Side-chain edits in a nanobody against a bacterial HPF/RaiA family ribosome-associated protein

A tryptophan on one of the target's helices is the most distinctive residue of this site on a bacterial HPF/RaiA family protein. All structures and outcomes here are computed: each verdict comes from a prediction, and none from an assay.

Target sequence: MLVQVNRDRNIEGSAALAERVEATLREALDRFSNRITRIEVHLSDHNSAKGGANDKRCVLEARLAGLKPIAVSHEAPTIWQAVDGATRQLERSLDSTLGRLRDR

Starting nanobody: QVQLVEYGGGSVQAGGYLRLSCVASGSIDDIEYMGWYRQAPGKERELVASILLFGRTVYADSVKGRFTISRDNAKNTVYLQMNSLKPEDTAVYYCAAEDDDDIDLDYWGQGTQVTVSS

Here is the predicted structure of the unmutated complex.
Amino acid sequence: MLVQVNRDRNIEGSAALAERVEATLREALDRFSNRITRIEVHLSDHNSAKGGANDKRCVLEARLAGLKPIAVSHEAPTIWQAVDGATRQLERSLDSTLGRLRDR
Amino acid sequence: QVQLVEYGGGSVQAGGYLRLSCVASGSIDDIEYMGWYRQAPGKERELVASILLFGRTVYADSVKGRFTISRDNAKNTVYLQMNSLKPEDTAVYYCAAEDDDDIDLDYWGQGTQVTVSS
């Protein structure tokens, strides 16, 4: 499973942030790692006004072997809340998609 | 702005256990990310475990099932319970936290030595 973290120009961050986000996704999605070929992560800050709420956004796109890609997004006050929320949405979508295939 | 101090390092025989703690002080608002890293002589620093404010954890493969990270947000403290220690766990262990206001700044403790002898 390949993980690629992309940050918008409005997000300044160290290489450590990208590595930590990658590690978080690998841990959370490990049980799907035989079905996921690639995860693309897009982190952005939509702060058009200083001090805006829920201005961080995480978009996850999961590319699956032999299935249609899944994309989810979440907005939150912090990068980590955006990542956590998007990750939970992706887990639910993968459970639903792969659970339907397995049950049938 | 934020200071991190590690406690609980020391020497132990293989198969033993240690519990590390890291206390955050200073200008503390809700710190989202806290973690433990380690560095053995001549090696690069590596993630051991991390924990988010709301409980999501990450572990290095080499420590899964042996180490447990936890945090007490009321005390601004993160813990690393290290069981079934092996000589390869010998390293300086560092606590780390991200700055809530400036995400490209990290805070690091000075480190605590863990030595596991055969």

Numbering is sequential along each chain rather than by an antibody scheme. The tryptophan, target W80, initially touches binder E32 and Y33 (CDR1), L52 (CDR2) and E98 (CDR3). Each mutant is built on and compared with the working design, the best so far. All edits are in the binder.

Mutant 1. For the L52H, F54V, R56I variant, binding probably deteriorates sharply. In CDR2, L52 lay against target W80, F54 against target Q81 and D84, and R56 formed salt bridges with target D84 and E91. The mutant cannot be placed reliably, so its contacts are unknown and no single edit can be blamed.

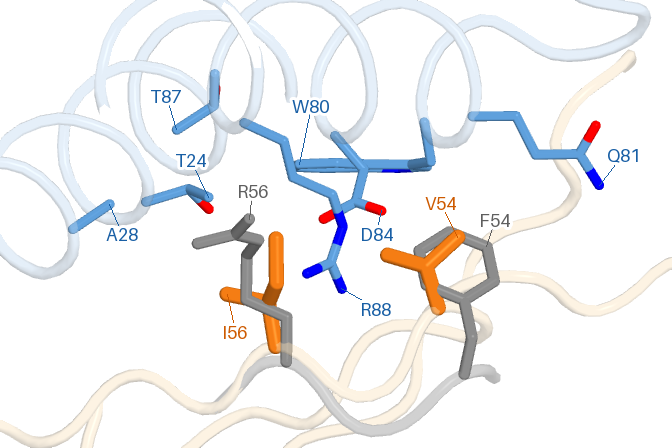
R56I and F54V laid onto the earlier pose near target W80, Q81 and D84, with old side chains gray, new ones orange and target residues blue. The close-ups each come from a single predicted structure, whose polar contacts are dashed; the text counts only contacts that most of the models share.

Mutant 2. Looking at L52T, the predicted binding verdict is unfavorable. Threonine still touches target W80, and binder R56 gains contact with target T24. In this setting, the smaller, more polar side chain may cover the indole ring less well than leucine.

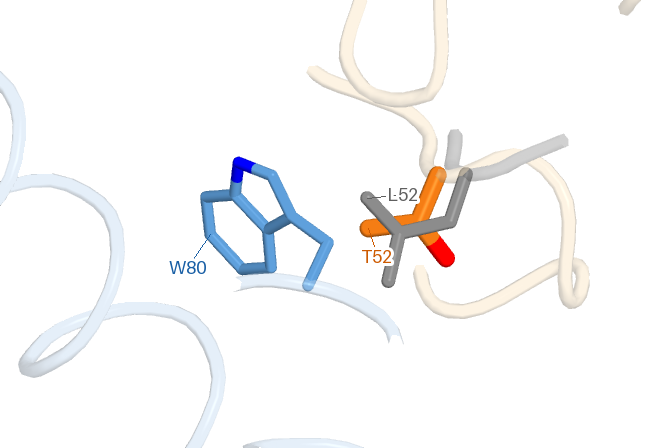
L52T beside target W80.

Mutant 3. Predicted binding verdict for E32Q, L52M and R56D: much worsened. E32 and L52 both touched target W80, but the mutant has no dependable pose. Aspartate at 56 would face the acidic target D84 and E91, so repulsion is one plausible contributor.

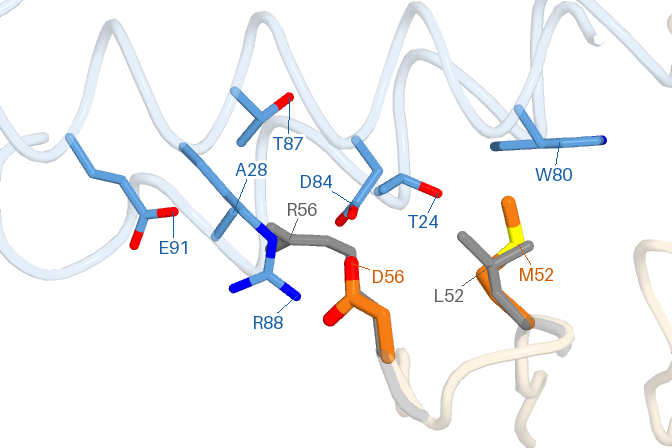
R56D and L52M laid onto the earlier pose near target W80, D84 and E91.

Mutant 4. In this model, R56K, E98D and D104E appear to leave the binder far worse at binding the target. Every charge is conserved, yet no trustworthy complex emerges. Reach and shape may matter, both for R56's salt bridges and for E98's bonds to target R20 and W80. D104 lay against target G13.

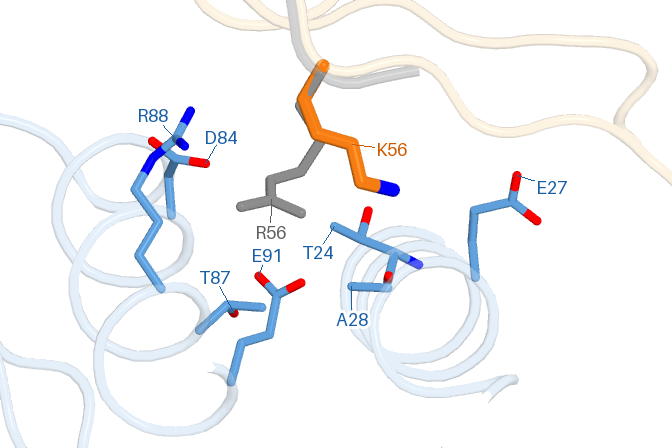
R56K laid onto the earlier pose near target D84, R88 and E91.

Mutant 5. Were the binder to take on Y33H, the expected result would be a large loss of binding. Y33 rests against target R20 and W80, and with histidine the placement becomes uncertain. The smaller, more polar ring probably serves these broad, flat side chains poorly.

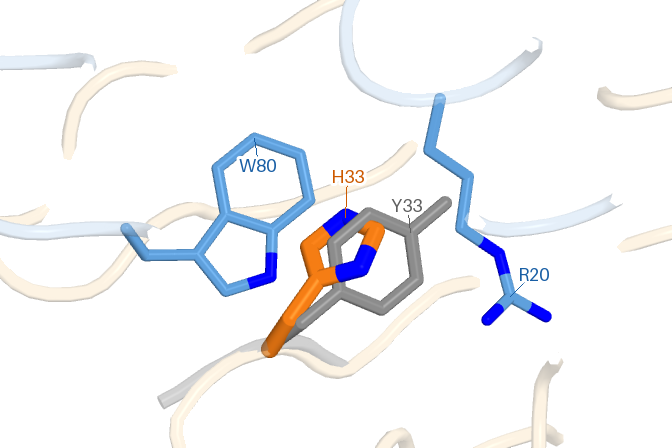
Y33H laid onto the earlier pose beside target R20 and W80.

Mutant 6. With L52G, T57I and I103E included, the binder is predicted to fall far below the working design. No reliable pose results. Glycine removes the side chain that met target W80, and glutamate puts a charge where I103 met the nonpolar target L17; either could hurt. T57 only grazed target E27.

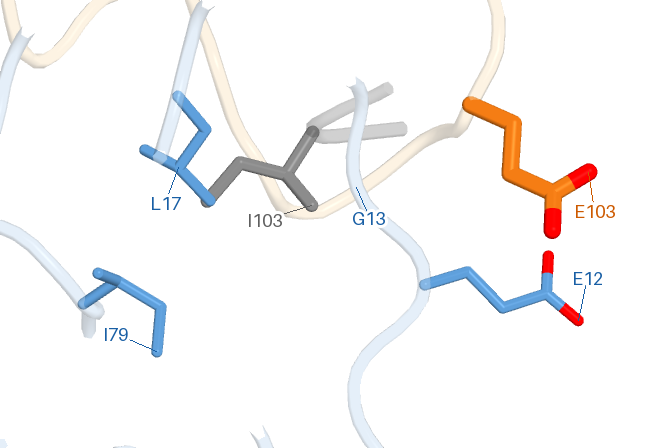
I103E laid onto the earlier pose near target E12, L17 and I79.

Mutant 7. For the R56Y variant, binding probably deteriorates sharply. Tyrosine cannot form arginine's salt bridges with target D84 and E91, which this design may depend on. The model finds no convincing arrangement to show what the ring does instead.

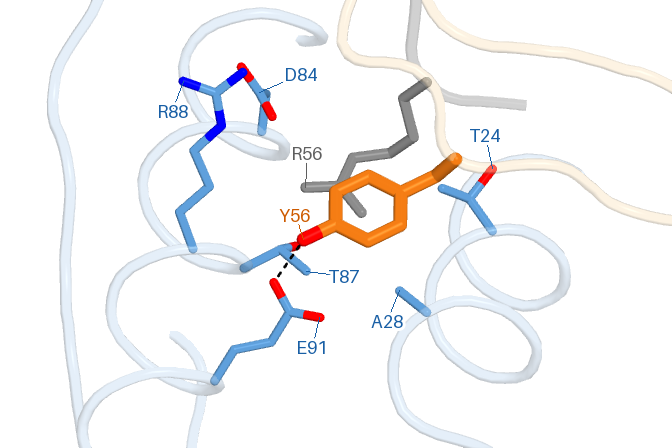
R56Y near target D84, R88 and E91.

Mutant 8. Looking at L53I, V58A and I103L, the predicted verdict is favorable. Position 53 makes no steady target contact before or after. A58 keeps target E27 but gives up A23 and T24, while L103 trades packing on target L17 for light contact with E12, G13, S14, L17 and I79. Binder R56 now reaches target T24, and binder E32 hydrogen-bonds to target T78. The interface may have settled more comfortably, though credit cannot be divided. All three edits enter the working design.

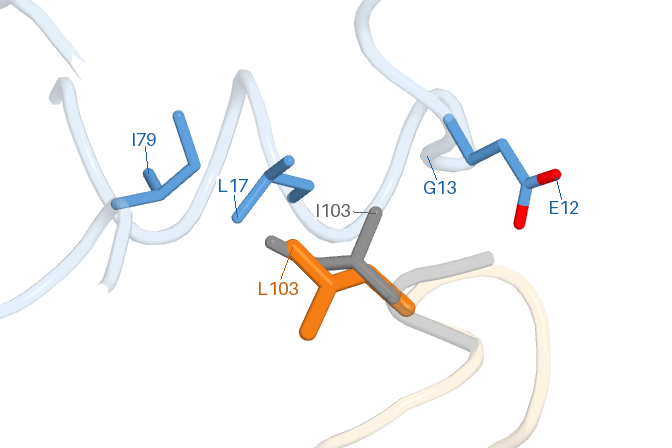
I103L near target E12, G13, L17 and I79.

Mutant 9. Predicted binding verdict for R56Y on this new background: much worsened. Tyrosine touches target T24, A28 and T87 and hydrogen-bonds to target D84, but the salt bridges are gone. Despite some new contacts elsewhere, hydrogen bonds are also lost from binder Y37 to target R20 and from the binder Y59 backbone to target E27. Here the ring apparently does not repay what it displaces.

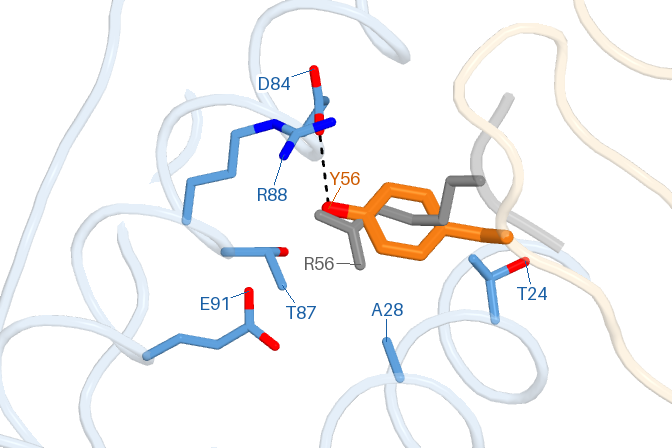
R56Y near target T24, A28, D84 and T87.

Mutant 10. In this model, Y33F appears to leave the binder no better or worse at binding. Phenylalanine meets target R20 and W80 just as tyrosine does, suggesting that the six-membered ring matters more than the hydroxyl. The working design keeps Y33.

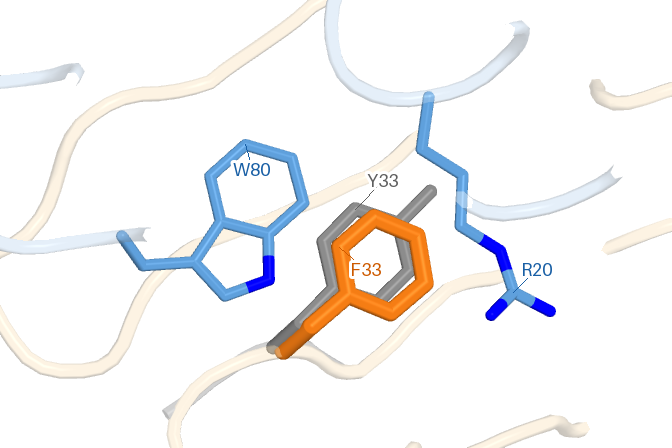
Y33F beside target R20 and W80.

Mutant 11. Were the binder to take on E98P, a large loss of binding would be expected. Glutamate formed a salt bridge with target R20 and a hydrogen bond with target W80. Proline can form neither and may distort CDR3, and the pose becomes unreliable.

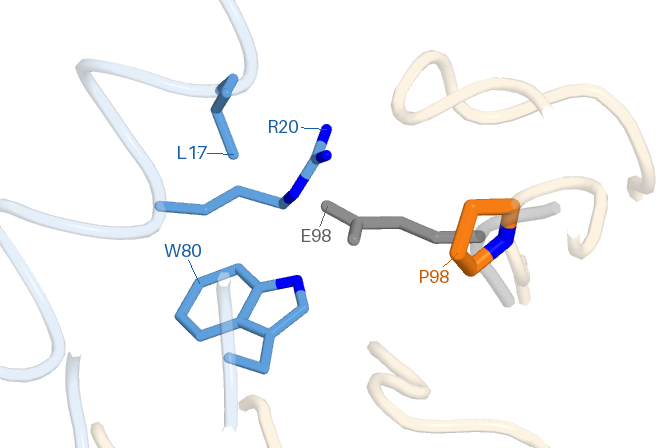
E98P near target L17, R20 and W80.

Mutant 12. Carrying R56F, A58G and D104Q, the binder is predicted to trail the working design badly. The edits remove R56's salt bridges, the methyl group that touched target E27, and the carboxylate that bonded to the backbone of target G13 and S14. Without a credible pose, their effects cannot be separated.

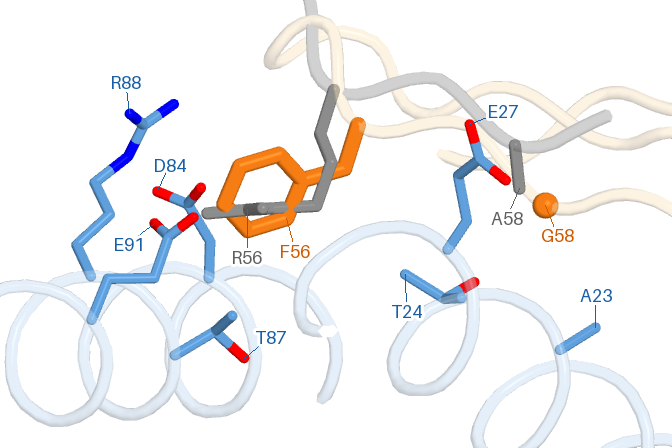
R56F and A58G near target E27, D84 and E91.

Mutant 13. For the Y33F, R56Y, D104S variant, binding probably stays about the same. F33 retains target R20 and W80, and Y56 hydrogen-bonds to target D84 in place of the salt bridges. S104 touches target G13 but loses aspartate's hydrogen bonds. The contacts do not explain why R56Y is tolerated in this company, and nothing is carried forward.

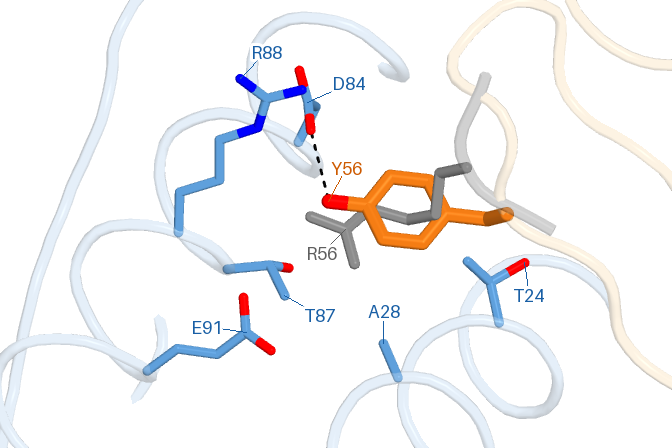
R56Y near target T24, A28 and D84.

Mutant 14. Looking at D104Q, the predicted verdict is neutral. Glutamine gives up the bonds to the target G13 and S14 backbone and only brushes target S14 and R20. Target R20 loses its bonds to binder Y37 and D106 but gains binder L105 and the L103 backbone as partners. These exchanges may cancel out, and D104 stays.

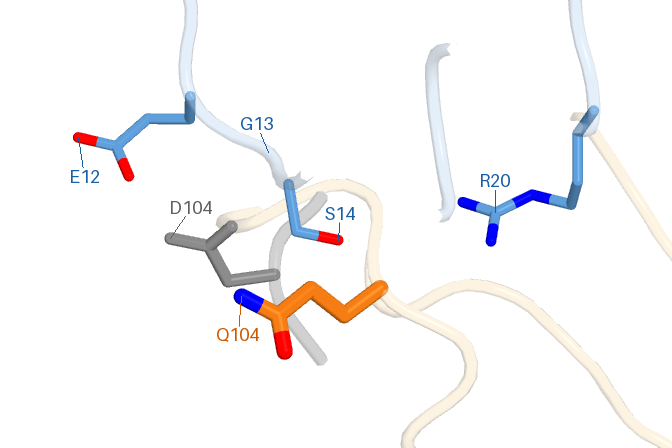
D104Q near target G13, S14 and R20.

Mutant 15. Predicted binding verdict for E98Q: improved. Glutamine keeps the hydrogen bond to target W80 but loses the salt bridge to target R20 and the packing on both, and binder E32 also leaves W80. Lost contacts do not explain a gain, though a neutral amide may be easier to bury beside the indole than a carboxylate. Q98 joins the working design.

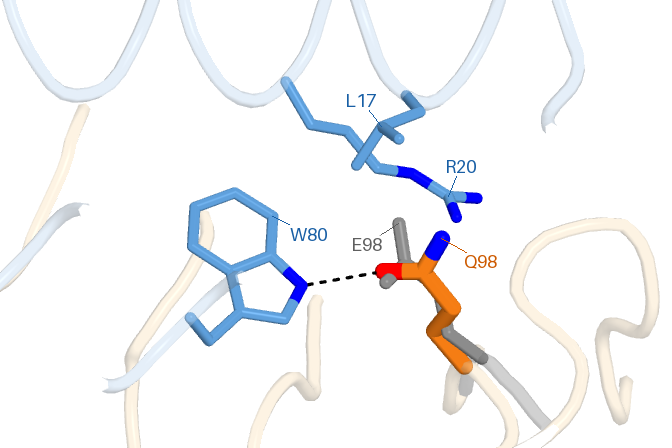
E98Q near target L17, R20 and W80.

Mutant 16. In this model, D30S, R56Y and D104S appear to leave the binder worse at binding. Position 30 in CDR1 has no steady target contact either way. Y56 replaces the salt bridges with broader packing and a hydrogen bond to target E91. S104 loses the bond to the target S14 backbone, and binder Y59 its bond to target E27. The losses may outweigh the gains, and the edits are not kept.

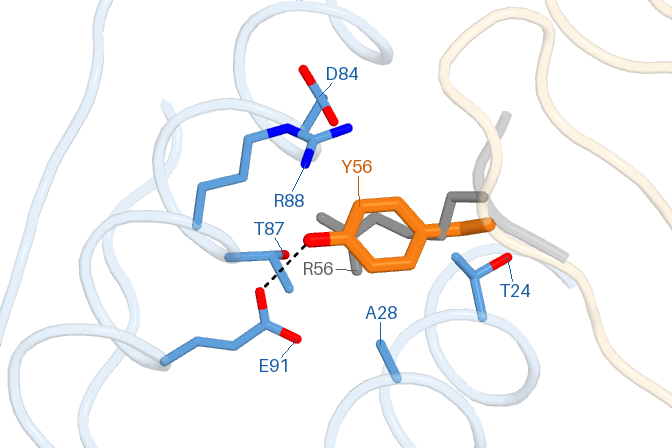
R56Y near target A28, D84, R88 and E91.

Mutant 17. Were the binder to take on Y33G, T57S and A58L, the predicted result would be a large loss of binding. No dependable pose is found. Glycine removes the ring from target R20 and W80, a likely cost given Y33H. T57 and A58 both lay by target E27, where leucine might also crowd the helix.

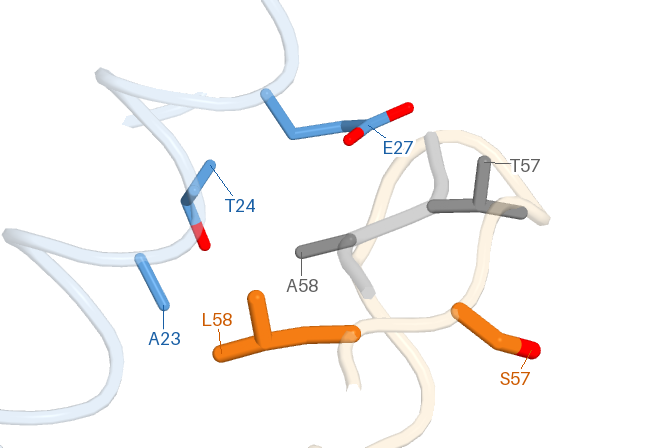
A58L and T57S near target A23, T24 and E27.

Mutant 18. With Y33F, F54Y and Q98Y included, the binder is expected to perform far below the working design. Its placement is again uncertain. Y33F alone was neutral earlier, so suspicion falls on the added hydroxyl at 54, near target W80, Q81 and D84, or on the bulky ring replacing Q98's hydrogen-bonding amide beside target W80.

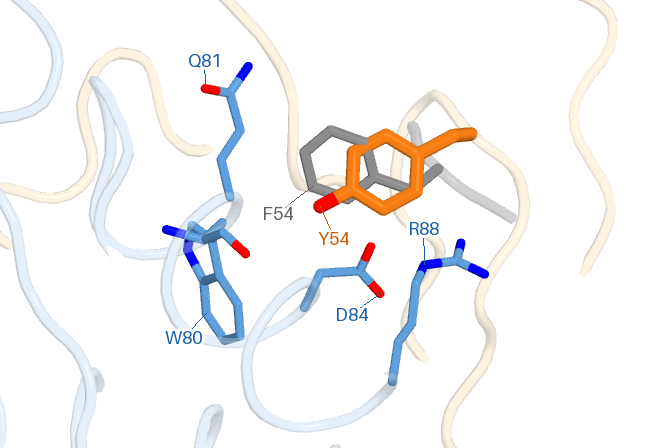
F54Y near target W80, Q81, D84 and R88.

Mutant 19. For the M34T, L52T, R56Y variant, binding probably improves. Position 34 in CDR1 makes no steady target contact before or after. T52 still touches target W80 and now hydrogen-bonds to target D84. Y56 lies along target A28, D84, T87, R88 and E91, hydrogen-bonding to E91 and the R88 backbone. Binder F54 moves from target W80 and Q81 toward G85, its backbone bonding to D84, while binder I53 takes up Q81.

L52T and R56Y each fared worse alone on earlier backgrounds. Together they may let threonine serve target D84 once arginine has left, while also removing a positive charge from beside target R88. A contribution from M34T cannot be excluded. All three edits are kept.

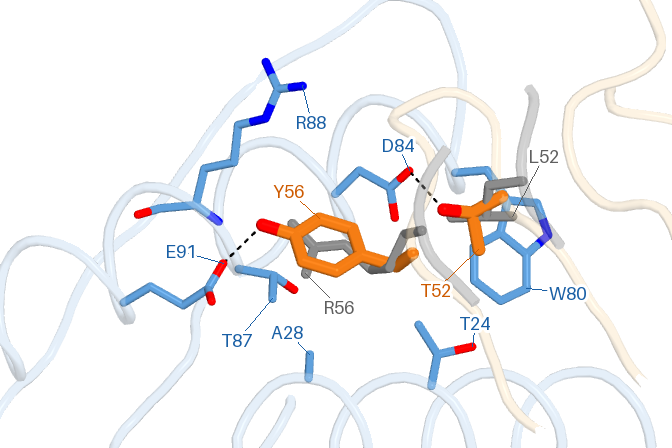
R56Y and L52T near target W80, D84, R88 and E91.

Mutant 19 is the best design overall, with a confidently modelled interface and predicted binding far better than at the start. It carries M34T, L52T, L53I, R56Y, V58A, E98Q and I103L.

Final nanobody: QVQLVEYGGGSVQAGGYLRLSCVASGSIDDIEYTGWYRQAPGKERELVASITIFGYTAYADSVKGRFTISRDNAKNTVYLQMNSLKPEDTAVYYCAAQDDDDLDLDYWGQGTQVTVSS

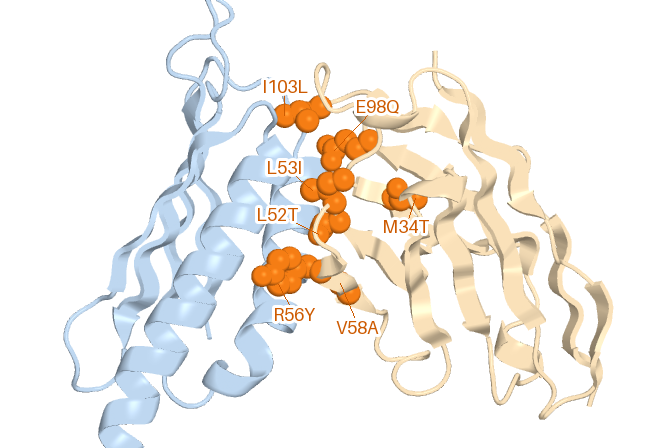
The whole final complex, with the target pale blue, the binder pale orange and side chains that differ from the start as orange spheres.

The predictions favor a binder that covers target W80 and R20 with tyrosine or phenylalanine at 33 and hydrogen-bonds to W80 from 98, where glutamine does better than glutamate. Binder Y37 and D106 supply further polar partners for target R20. Along target D84, R88 and E91, the favored arrangement is hydrogen bonding and aromatic packing from binder T52, F54 and Y56, reached with T34 also present. With leucine at 52, no replacement tried for R56 improves predicted binding.

At the edges, the best design sets a small alanine at 58 against target A23 and E27, pairs binder K64 with that glutamate, and places a nonpolar leucine at 103 by target L17 and I79. Position 104 tolerates glutamine. The predictions argue against histidine at 33, proline at 98, and either L52T or R56Y alone. Less certainly, because they appear only in combinations, they also disfavor glycine at 33 or 52, acidic residues at 56 or 103, and tyrosine at 54 or 98.